# Designing a minibinder against an acyl-CoA thioesterase

The binder covers a surface of an acyl-CoA thioesterase from Pseudomonadota made up of a helical patch rich in aromatic residues, an exposed strand edge and the neighbouring loops. All structures and binding outcomes here come from computation, not experiment.

Target sequence: MQMLENKIIQRVEWGDCDAADIVFYPQYFRWFDRATAALFESVGLPVRKLSETYGVLGIPLVDASASFRSPSTYGDDLEITTHIQEWRSKTFVLSHRMMNGDRLAVEGTEIRVWAEKHPTEPGRIRAKRIPDELKALIPAKT

Starting binder, 67 residues: VDELFYLIFEALEKNYPEFRKLYLKLAESNGDSSIKVRIRPLPDFQEDDGLEFSYYPIVVEISVEKN

Here is the predicted structure of the unmutated complex.
Amino acid sequence: MQMLENKIIQRVEWGDCDAADIVFYPQYFRWFDRATAALFESVGLPVRKLSETYGVLGIPLVDASASFRSPSTYGDDLEITTHIQEWRSKTFVLSHRMMNGDRLAVEGTEIRVWAEKHPTEPGRIRAKRIPDELKALIPAKT
Amino acid sequence: VDELFYLIFEALEKNYPEFRKLYLKLAESNGDSSIKVRIRPLPDFQEDDGLEFSYYPIVVEISVEKN
């Protein structure tokens, strides 16, 4: 089975860095989020389209991890590749890799939920079964 | 979500300053080591109806790995 993998290039900007001129840790998680959005956009599903087509709020994050191997600095270009590692019933697992040149700088994992607005409680969300057609559109790694 | 991660890592550096030192040493490791940080709710998210939009404790797990 052929998985879908998407790639974006993220330039490290001064605003991404701390006083030691290296990327401040939370920025990597923001870039995972951007890369996840880009994967979905690559198959015609920007976040706005998800709510219009499936009635979901988006794909909220419920678990995140990063394995840091080397810091990156202002002016670096990070190649971020992203794929669905696993589709579950109402959640799915994303894997990210960030290459800085030929160096693996960071690996990331996200678990996100397919979620709708709770029908009766404002501000709450409810997990929802992931459609089979979505799983086919973005094949996972097996 | 962005503000939560900033608060988490700022608190991490304040309460565990060795984290910053370990992180900076990664520049010298040639990929031999990594530091993993995982942020999850307590209890772990369950696939059921009705996610609670309430206060969840957050667990930050840190491990050092040799590659």

The binder lays its helix over the aromatic patch, pairs its first strand with the strand edge and extends a long loop toward target Ile125. Each trial applies mutations to the baseline, the best binder so far.

## Trial 1: A27M, S34G and N67Y

What is the predicted binding outcome of A27M, S34G and N67Y?

Result: No meaningful shift, so the baseline stays. At the end of the binder helix, Met27 reaches beyond Ala27's contact with target Pro71 to Ile22 and Phe68 through Ser70. However, binder Tyr23 loses target Ile22 and Pro71, and Gly34 gives up the serine's contact with target Arg69, which Tyr67 still touches. Gains and losses may cancel.

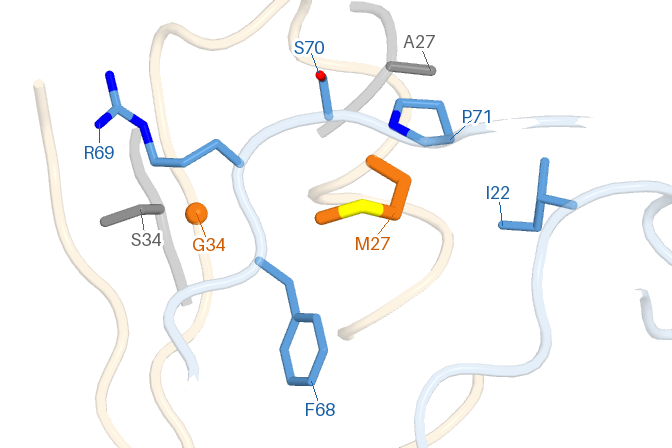
A27M and S34G near target Ile22, Phe68, Arg69 and Pro71, with old side chains gray, new ones orange and target residues blue. In every panel, a dashed line is a polar contact in that particular model; the text follows the consensus of the predictions, so the two can differ.

## Trial 2: V37R and L51I

Is the V37R, L51I variant a predicted improvement or regression over the baseline?

Result: A regression, and both are dropped. Binder Arg37 keeps the strand's backbone hydrogen bond to target Ala66 but puts a charge among target Tyr25, Phe29 and Phe68, where burying it is probably costly. In the loop, Ile51 loses the leucine's packing on target Val113 and Ile125 and its backbone bond to Ile125.

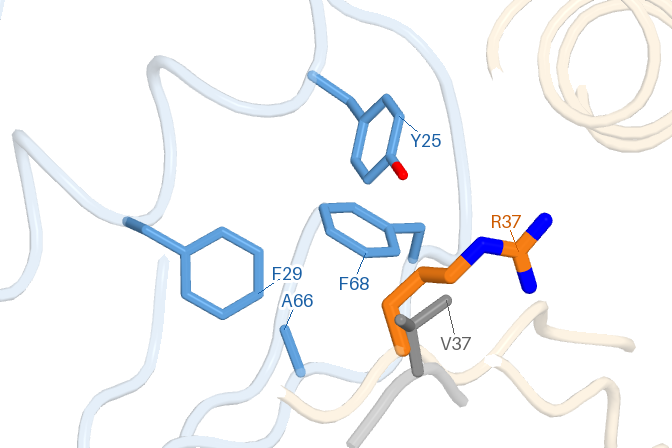
V37R beside target Tyr25, Phe29, Ala66 and Phe68.

## Trial 3: I39V and L51E

Which is predicted to bind more tightly, the I39V, L51E variant or the baseline?

Result: The variant, which becomes the baseline. Binder Val39 keeps the backbone bond to target Ala64 and now also nestles against it, while binder Arg40 gains contact with target Asp63. Glu51 gives up the leucine's grip on target Val113 and Ile125. The shorter valine may seat the strand better, though its effect is not isolated.

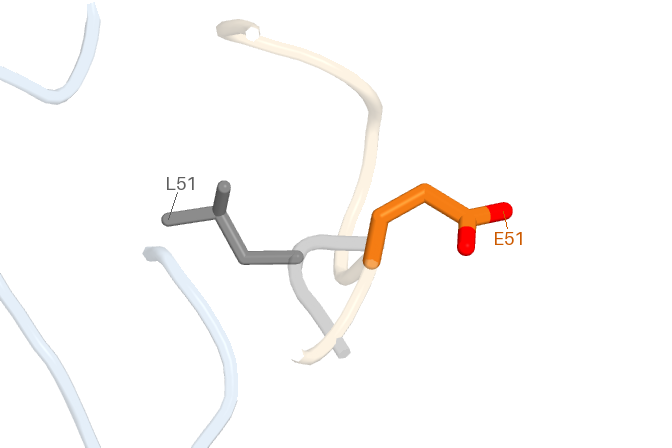
L51E, with the old binder laid onto the new pose and no target residue close enough to draw.

## Trial 4: L12M and R38P

Are L12M and R38P expected to improve binding, or are they a liability?

Result: They are a large liability and are discarded. Binder Met12 meets target Tyr25, Pro26 and Phe29 just as the leucine does. Pro38 removes the arginine's salt bridge to target Asp63, and proline, lacking an amide hydrogen, tends to distort strands. That makes R38P the likelier cause.

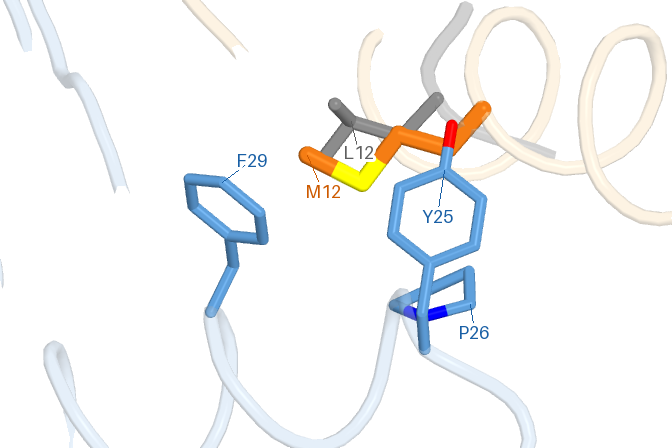
L12M beside target Tyr25, Pro26 and Phe29.

## Trial 5: I35V, E51N and Y55F

What is the computed binding outcome of I35V, E51N and Y55F?

Result: Little change, and none is kept. Binder Val35 preserves the backbone bond to target Phe68. In the loop, Asn51 gains a backbone bond to target Ala127, while Phe55, without the tyrosine's hydroxyl, trades a hydrogen bond to target Leu61's backbone for packing on Ile125. The exchange appears roughly even.

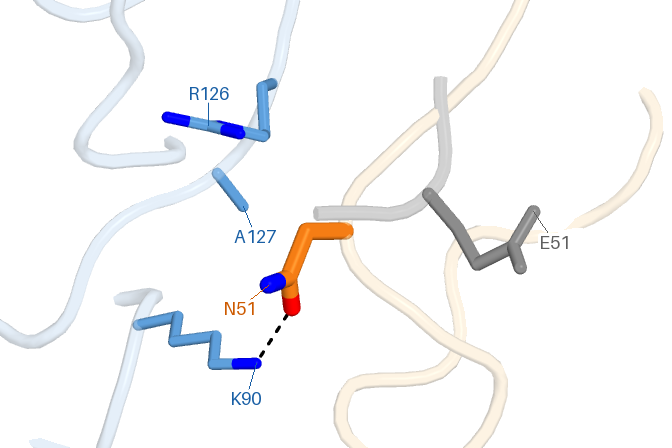
E51N near target Lys90, Arg126 and Ala127.

## Trial 6: F5V, Y23R and N67P

Does the F5V, Y23R, N67P variant represent a predicted improvement or regression?

Result: A large regression, and the baseline stands. In the baseline, binder Phe5 lies against target Arg30 and Asp33, and Tyr23 against target Ile22, Phe68 and Pro71; Asn67 only grazes target Arg69. The variant cannot be placed reliably, so its contacts are unknown. Removing an aromatic ring from each end of the helix is a plausible cause.

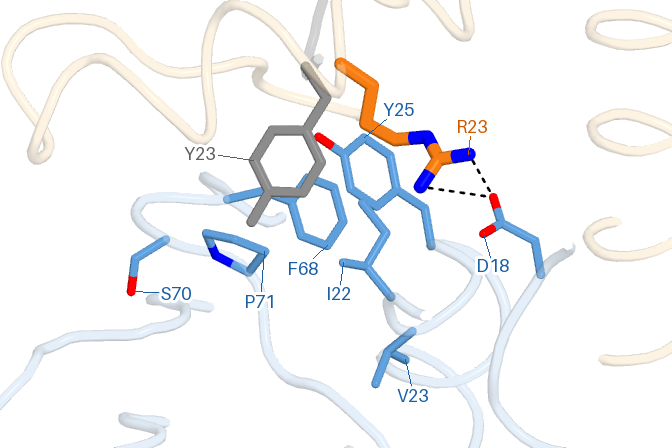
Y23R with target Ile22, Tyr25, Phe68 and Pro71.

## Trial 7: E13S and F53L

Between the E13S, F53L variant and the baseline, which has the tighter predicted binding?

Result: Neither; they look equivalent, so the baseline stays. On the binder helix, Ser13 loses most of the glutamate's contact with target Phe24. Loop residue Leu53 keeps target Val113 and Ile125, exchanges Val62 for Pro60 and adds a backbone bond to Ile125. This hydrophobic patch seems to accept leucine in place of phenylalanine.

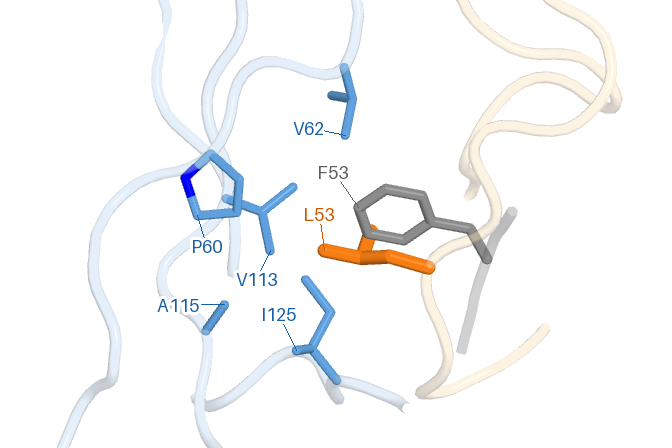
F53L among target Pro60, Val62, Val113 and Ile125.

## Trial 8: V39N and P41I

Do V39N and P41I help or hurt predicted binding?

Result: They hurt it greatly and are dropped. Binder Asn39 adds a hydrogen bond to target Ala64's backbone, and Ile41 adds a backbone bond to target Val62 and packing on Leu61, although some contacts elsewhere disappear. These gains do not explain the result. Burying a polar amide where valine sits, or losing the proline's rigidity, may outweigh them.

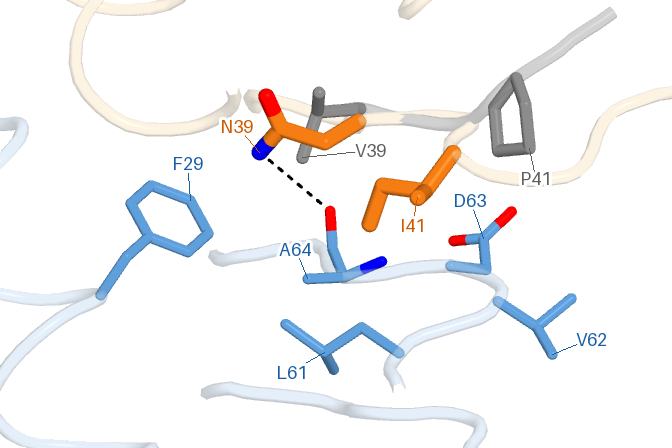
V39N and P41I along target Leu61 through Ala64, near Phe29.

## Trial 9: V37L, R40Y and D48N

What binding outcome is predicted for V37L, R40Y and D48N?

Result: A reduction, so none is retained. Binder Leu37 touches the same target aromatics as the valine: Tyr25, Phe29 and Phe68. Tyr40 stays against target Asp63 but lacks the arginine's complementary charge, and Asn48 gains a backbone bond to target Lys90. Both longer side chains tried at position 37 come in weaker variants, hinting at limited room.

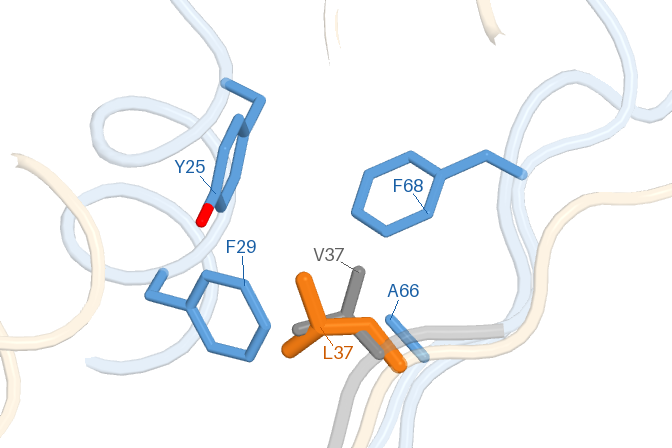
V37L beside target Tyr25, Phe29, Ala66 and Phe68.

## Trial 10: E47Q and E52I

In predicted binding, is the E47Q, E52I variant an improvement or a regression?

Result: Neither; it performs on par and is not kept. Binder Gln47 loses the glutamate's hydrogen bonds to target Ser89, Lys90 and Thr91. Ile52 gives up a salt bridge to target Arg124 and takes over binder Phe53's packing on target Val113 and Ile125, while binder Glu51 picks up Arg124. The loop appears to compensate by shifting.

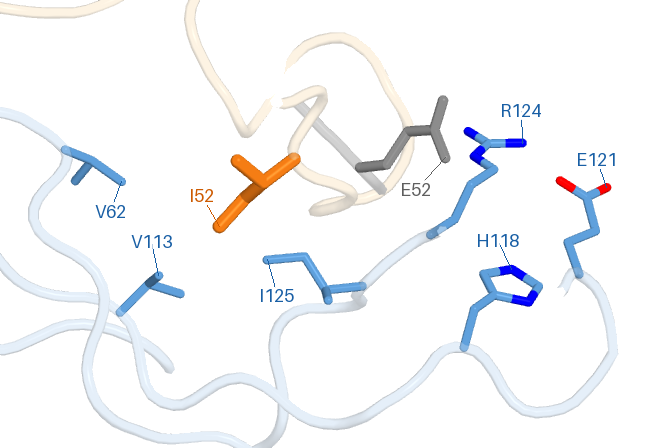
E52I near target Val113, Glu121, Arg124 and Ile125.

## Trial 11: K36F and V64I

Which is expected to hold the target more tightly, the K36F, V64I variant or the baseline?

Result: The baseline, by a wide margin, so it stays. Binder Phe36 rests on target Ser65 and Ala66, which the lysine only brushes, and position 64 has no steady target contact in either form. Neither explains the drop directly. The helix seems to shift: binder Leu12 loses its backbone bond to target Tyr25, and binder Asp2 approaches the like-charged target Asp33.

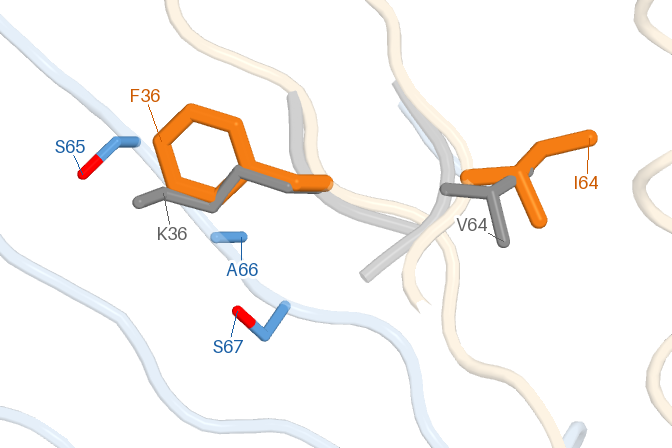
K36F beside target Ser65, Ala66 and Ser67.

## Trial 12: F19M and N67K

Are F19M and N67K a predicted benefit to binding, or a liability?

Result: A liability, and both are dropped. Binder Met19 still touches target Tyr25 and Phe68, but a flexible chain may fit between these rings less well than phenylalanine. At the binder's C-terminus, Lys67 brings a positive charge close to target Arg69, which probably repels it. Either could contribute.

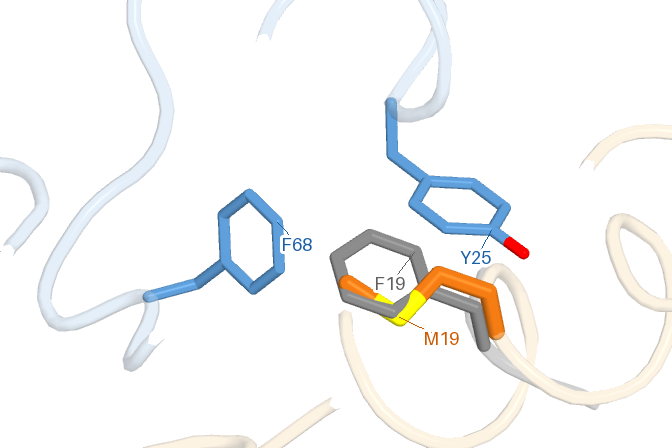
F19M beside target Tyr25 and Phe68.

## Trial 13: F5L, Y16I and Y23S

What is the modelled binding outcome of F5L, Y16I and Y23S?

Result: A reduction, and the baseline is unchanged. Binder Leu5 keeps target Arg30 and Asp33 and adds Phe29. Ile16 loses the tyrosine's hydrogen bond to target Asp18 and its packing on Tyr25. Ser23 bonds to target Tyr25 but abandons Ile22, Phe68, Ser70 and Pro71. As in trial 6, removing the helix's rings probably leaves the patch poorly covered.

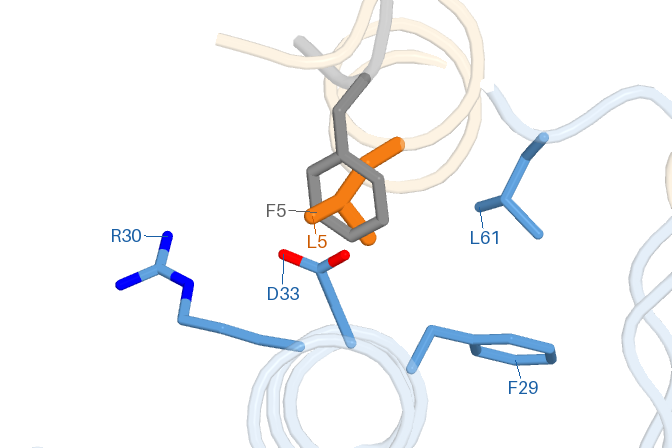
F5L beside target Phe29, Arg30, Asp33 and Leu61.

## Trial 14: N15G and I35V

Is the N15G, I35V variant predicted to be an improvement or a regression?

Result: An improvement, and both carry forward. Binder position 15, in the helix, only grazes target Tyr25 before and after, and Val35 keeps the same backbone bond to target Phe68. The contacts do not explain the gain. I35V also appears in the neutral trial 5, but with different partners, so neither mutation can take the credit.

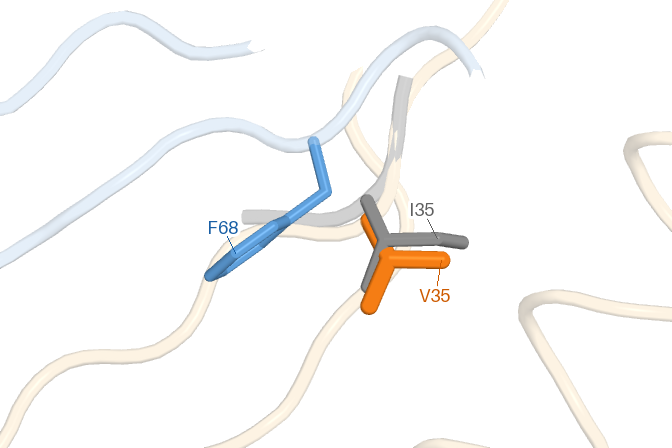
I35V beside target Phe68.

## Trial 15: F9Y and A27L

Compared with the baseline, does the F9Y, A27L variant bind more or less tightly in the model?

Result: More tightly, and it becomes the baseline. Binder Tyr9 keeps target Pro26 and exchanges Phe24 for Arg30, a polar neighbour that may suit its hydroxyl. Leu27 reaches target Pro71, which the alanine no longer touches steadily. Binder Arg20 loses its salt bridge to target Asp18. Size at position 27 seems insufficient alone, given the neutral variant containing Met27.

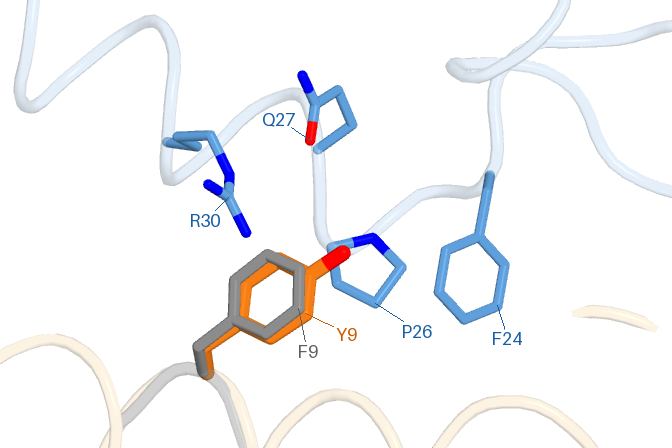
F9Y near target Phe24, Pro26, Gln27 and Arg30.

## Trial 16: L4Y, S54D and Y56N

Do L4Y, S54D and Y56N improve predicted binding, or are they a liability?

Result: They improve it, and all three join the baseline. Binder Tyr4 keeps the leucine's contact with target Ile125 and extends to Leu57, while binder Val1 settles against target Asp33, Ala37 and Val47. Asp54 turns a faint contact with target Arg124 into a salt bridge. Position 56 makes no steady contact either way. Broader packing and charge pairing plausibly share the gain.

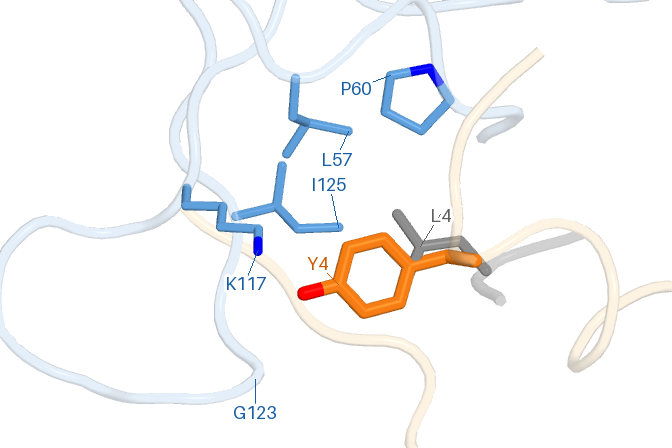
L4Y near target Leu57, Pro60, Lys117 and Ile125.

## Trial 17: L12F and N67D

What binding outcome is expected from L12F and N67D?

Result: A reduction, so both are dropped. Binder Phe12 keeps the leucine's contacts with target Tyr25, Pro26 and Phe29, but binder Val39 loses Phe29, possibly crowded out by the ring. Asp67 converts a hydrogen bond with target Arg69 into a salt bridge, which is not enough to lift the variant.

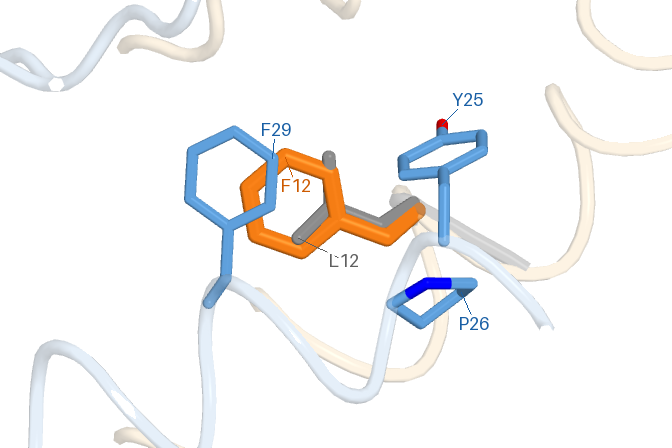
L12F beside target Tyr25, Pro26 and Phe29.

## Trial 18: Y23F and Q46D

In computed binding, is the Y23F, Q46D variant an improvement or a regression?

Result: Neither; it is about level, and the baseline stays. Binder Phe23 loses the hydroxyl's bond to target Ser70's backbone but lies against target Phe68 through Pro71. Loop position 46 has no steady target contact before or after. Set beside the weaker arginine and serine variants, this suggests that the ring at position 23 matters more than its hydroxyl.

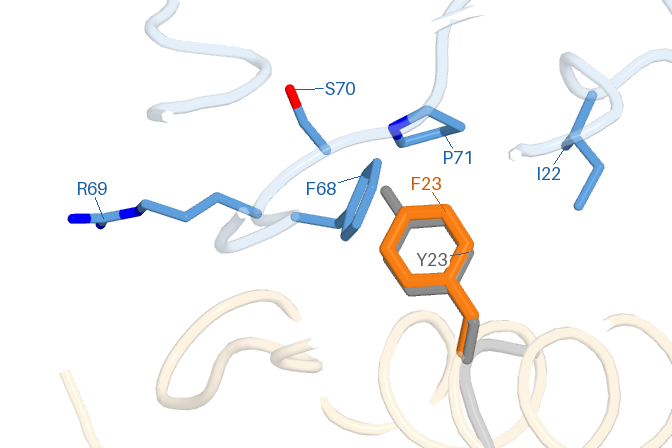
Y23F near target Ile22 and Phe68 through Pro71.

## Trial 19: R38H and F53Y

Which binds more tightly by prediction, the R38H, F53Y variant or the baseline?

Result: The baseline, and it is retained. Binder His38 replaces the salt bridge to target Asp63 with a hydrogen bond. Tyr53 keeps its backbone bond to target Ile125 but loses the packing on Val62, Val113 and Ile125. Since leucine appears tolerated there, the hydroxyl may be unwelcome on this hydrophobic patch.

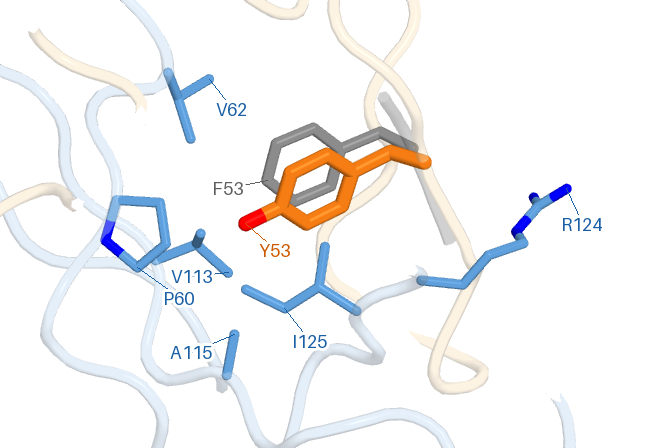
F53Y near target Val62, Val113, Arg124 and Ile125.

## What the target wants from a binder

The best design comes from trial 16 and carries L4Y, F9Y, N15G, A27L, I35V, I39V, L51E, S54D and Y56N. It is predicted to bind far better than the start, with a confidently modelled interface.

Final binder: VDEYFYLIYEALEKGYPEFRKLYLKLLESNGDSSVKVRVRPLPDFQEDDGEEFDYNPIVVEISVEKN

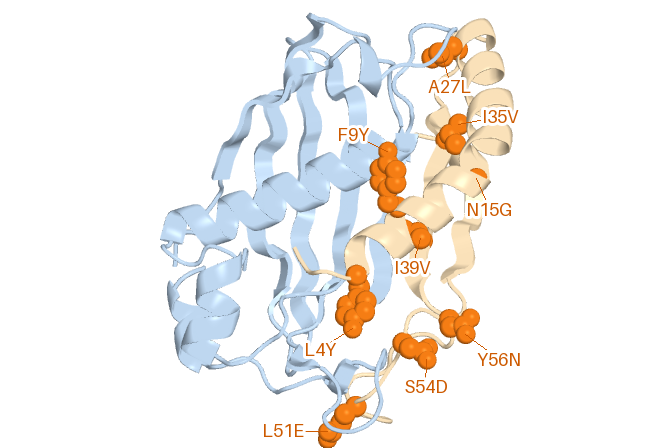
The final complex, with the target pale blue, the binder pale orange and side chains that differ from the start as orange spheres.

Because mutations come in groups, preferences at single positions are inferences. On the binder helix, the predictions favor aromatic rings at positions 4, 5, 9, 16, 19 and 23, covering the target from Leu57 and Arg30 across Tyr25 to Phe68 and Pro71. They favor leucine at 12, against target Tyr25, Pro26 and Phe29, and at 27, against target Pro71.

Along the binder strand, they favor compact valines at 35, 37 and 39, whose backbones pair with target Phe68, Ala66 and Ala64, and arginine at 38 opposite target Asp63. In the binder loop, they favor phenylalanine or leucine at 53, against target Val113 and Ile125, and an acidic residue at 54 beside target Arg124.

The predictions disfavor variants that strip rings from the binder helix, put proline at 38 or phenylalanine at 36, enlarge 12 or 37, or bring charged or polar groups into the hydrophobic sites at 37, 39 and 53. Extra hydrogen bonds or salt bridges alone do not ensure better predicted binding.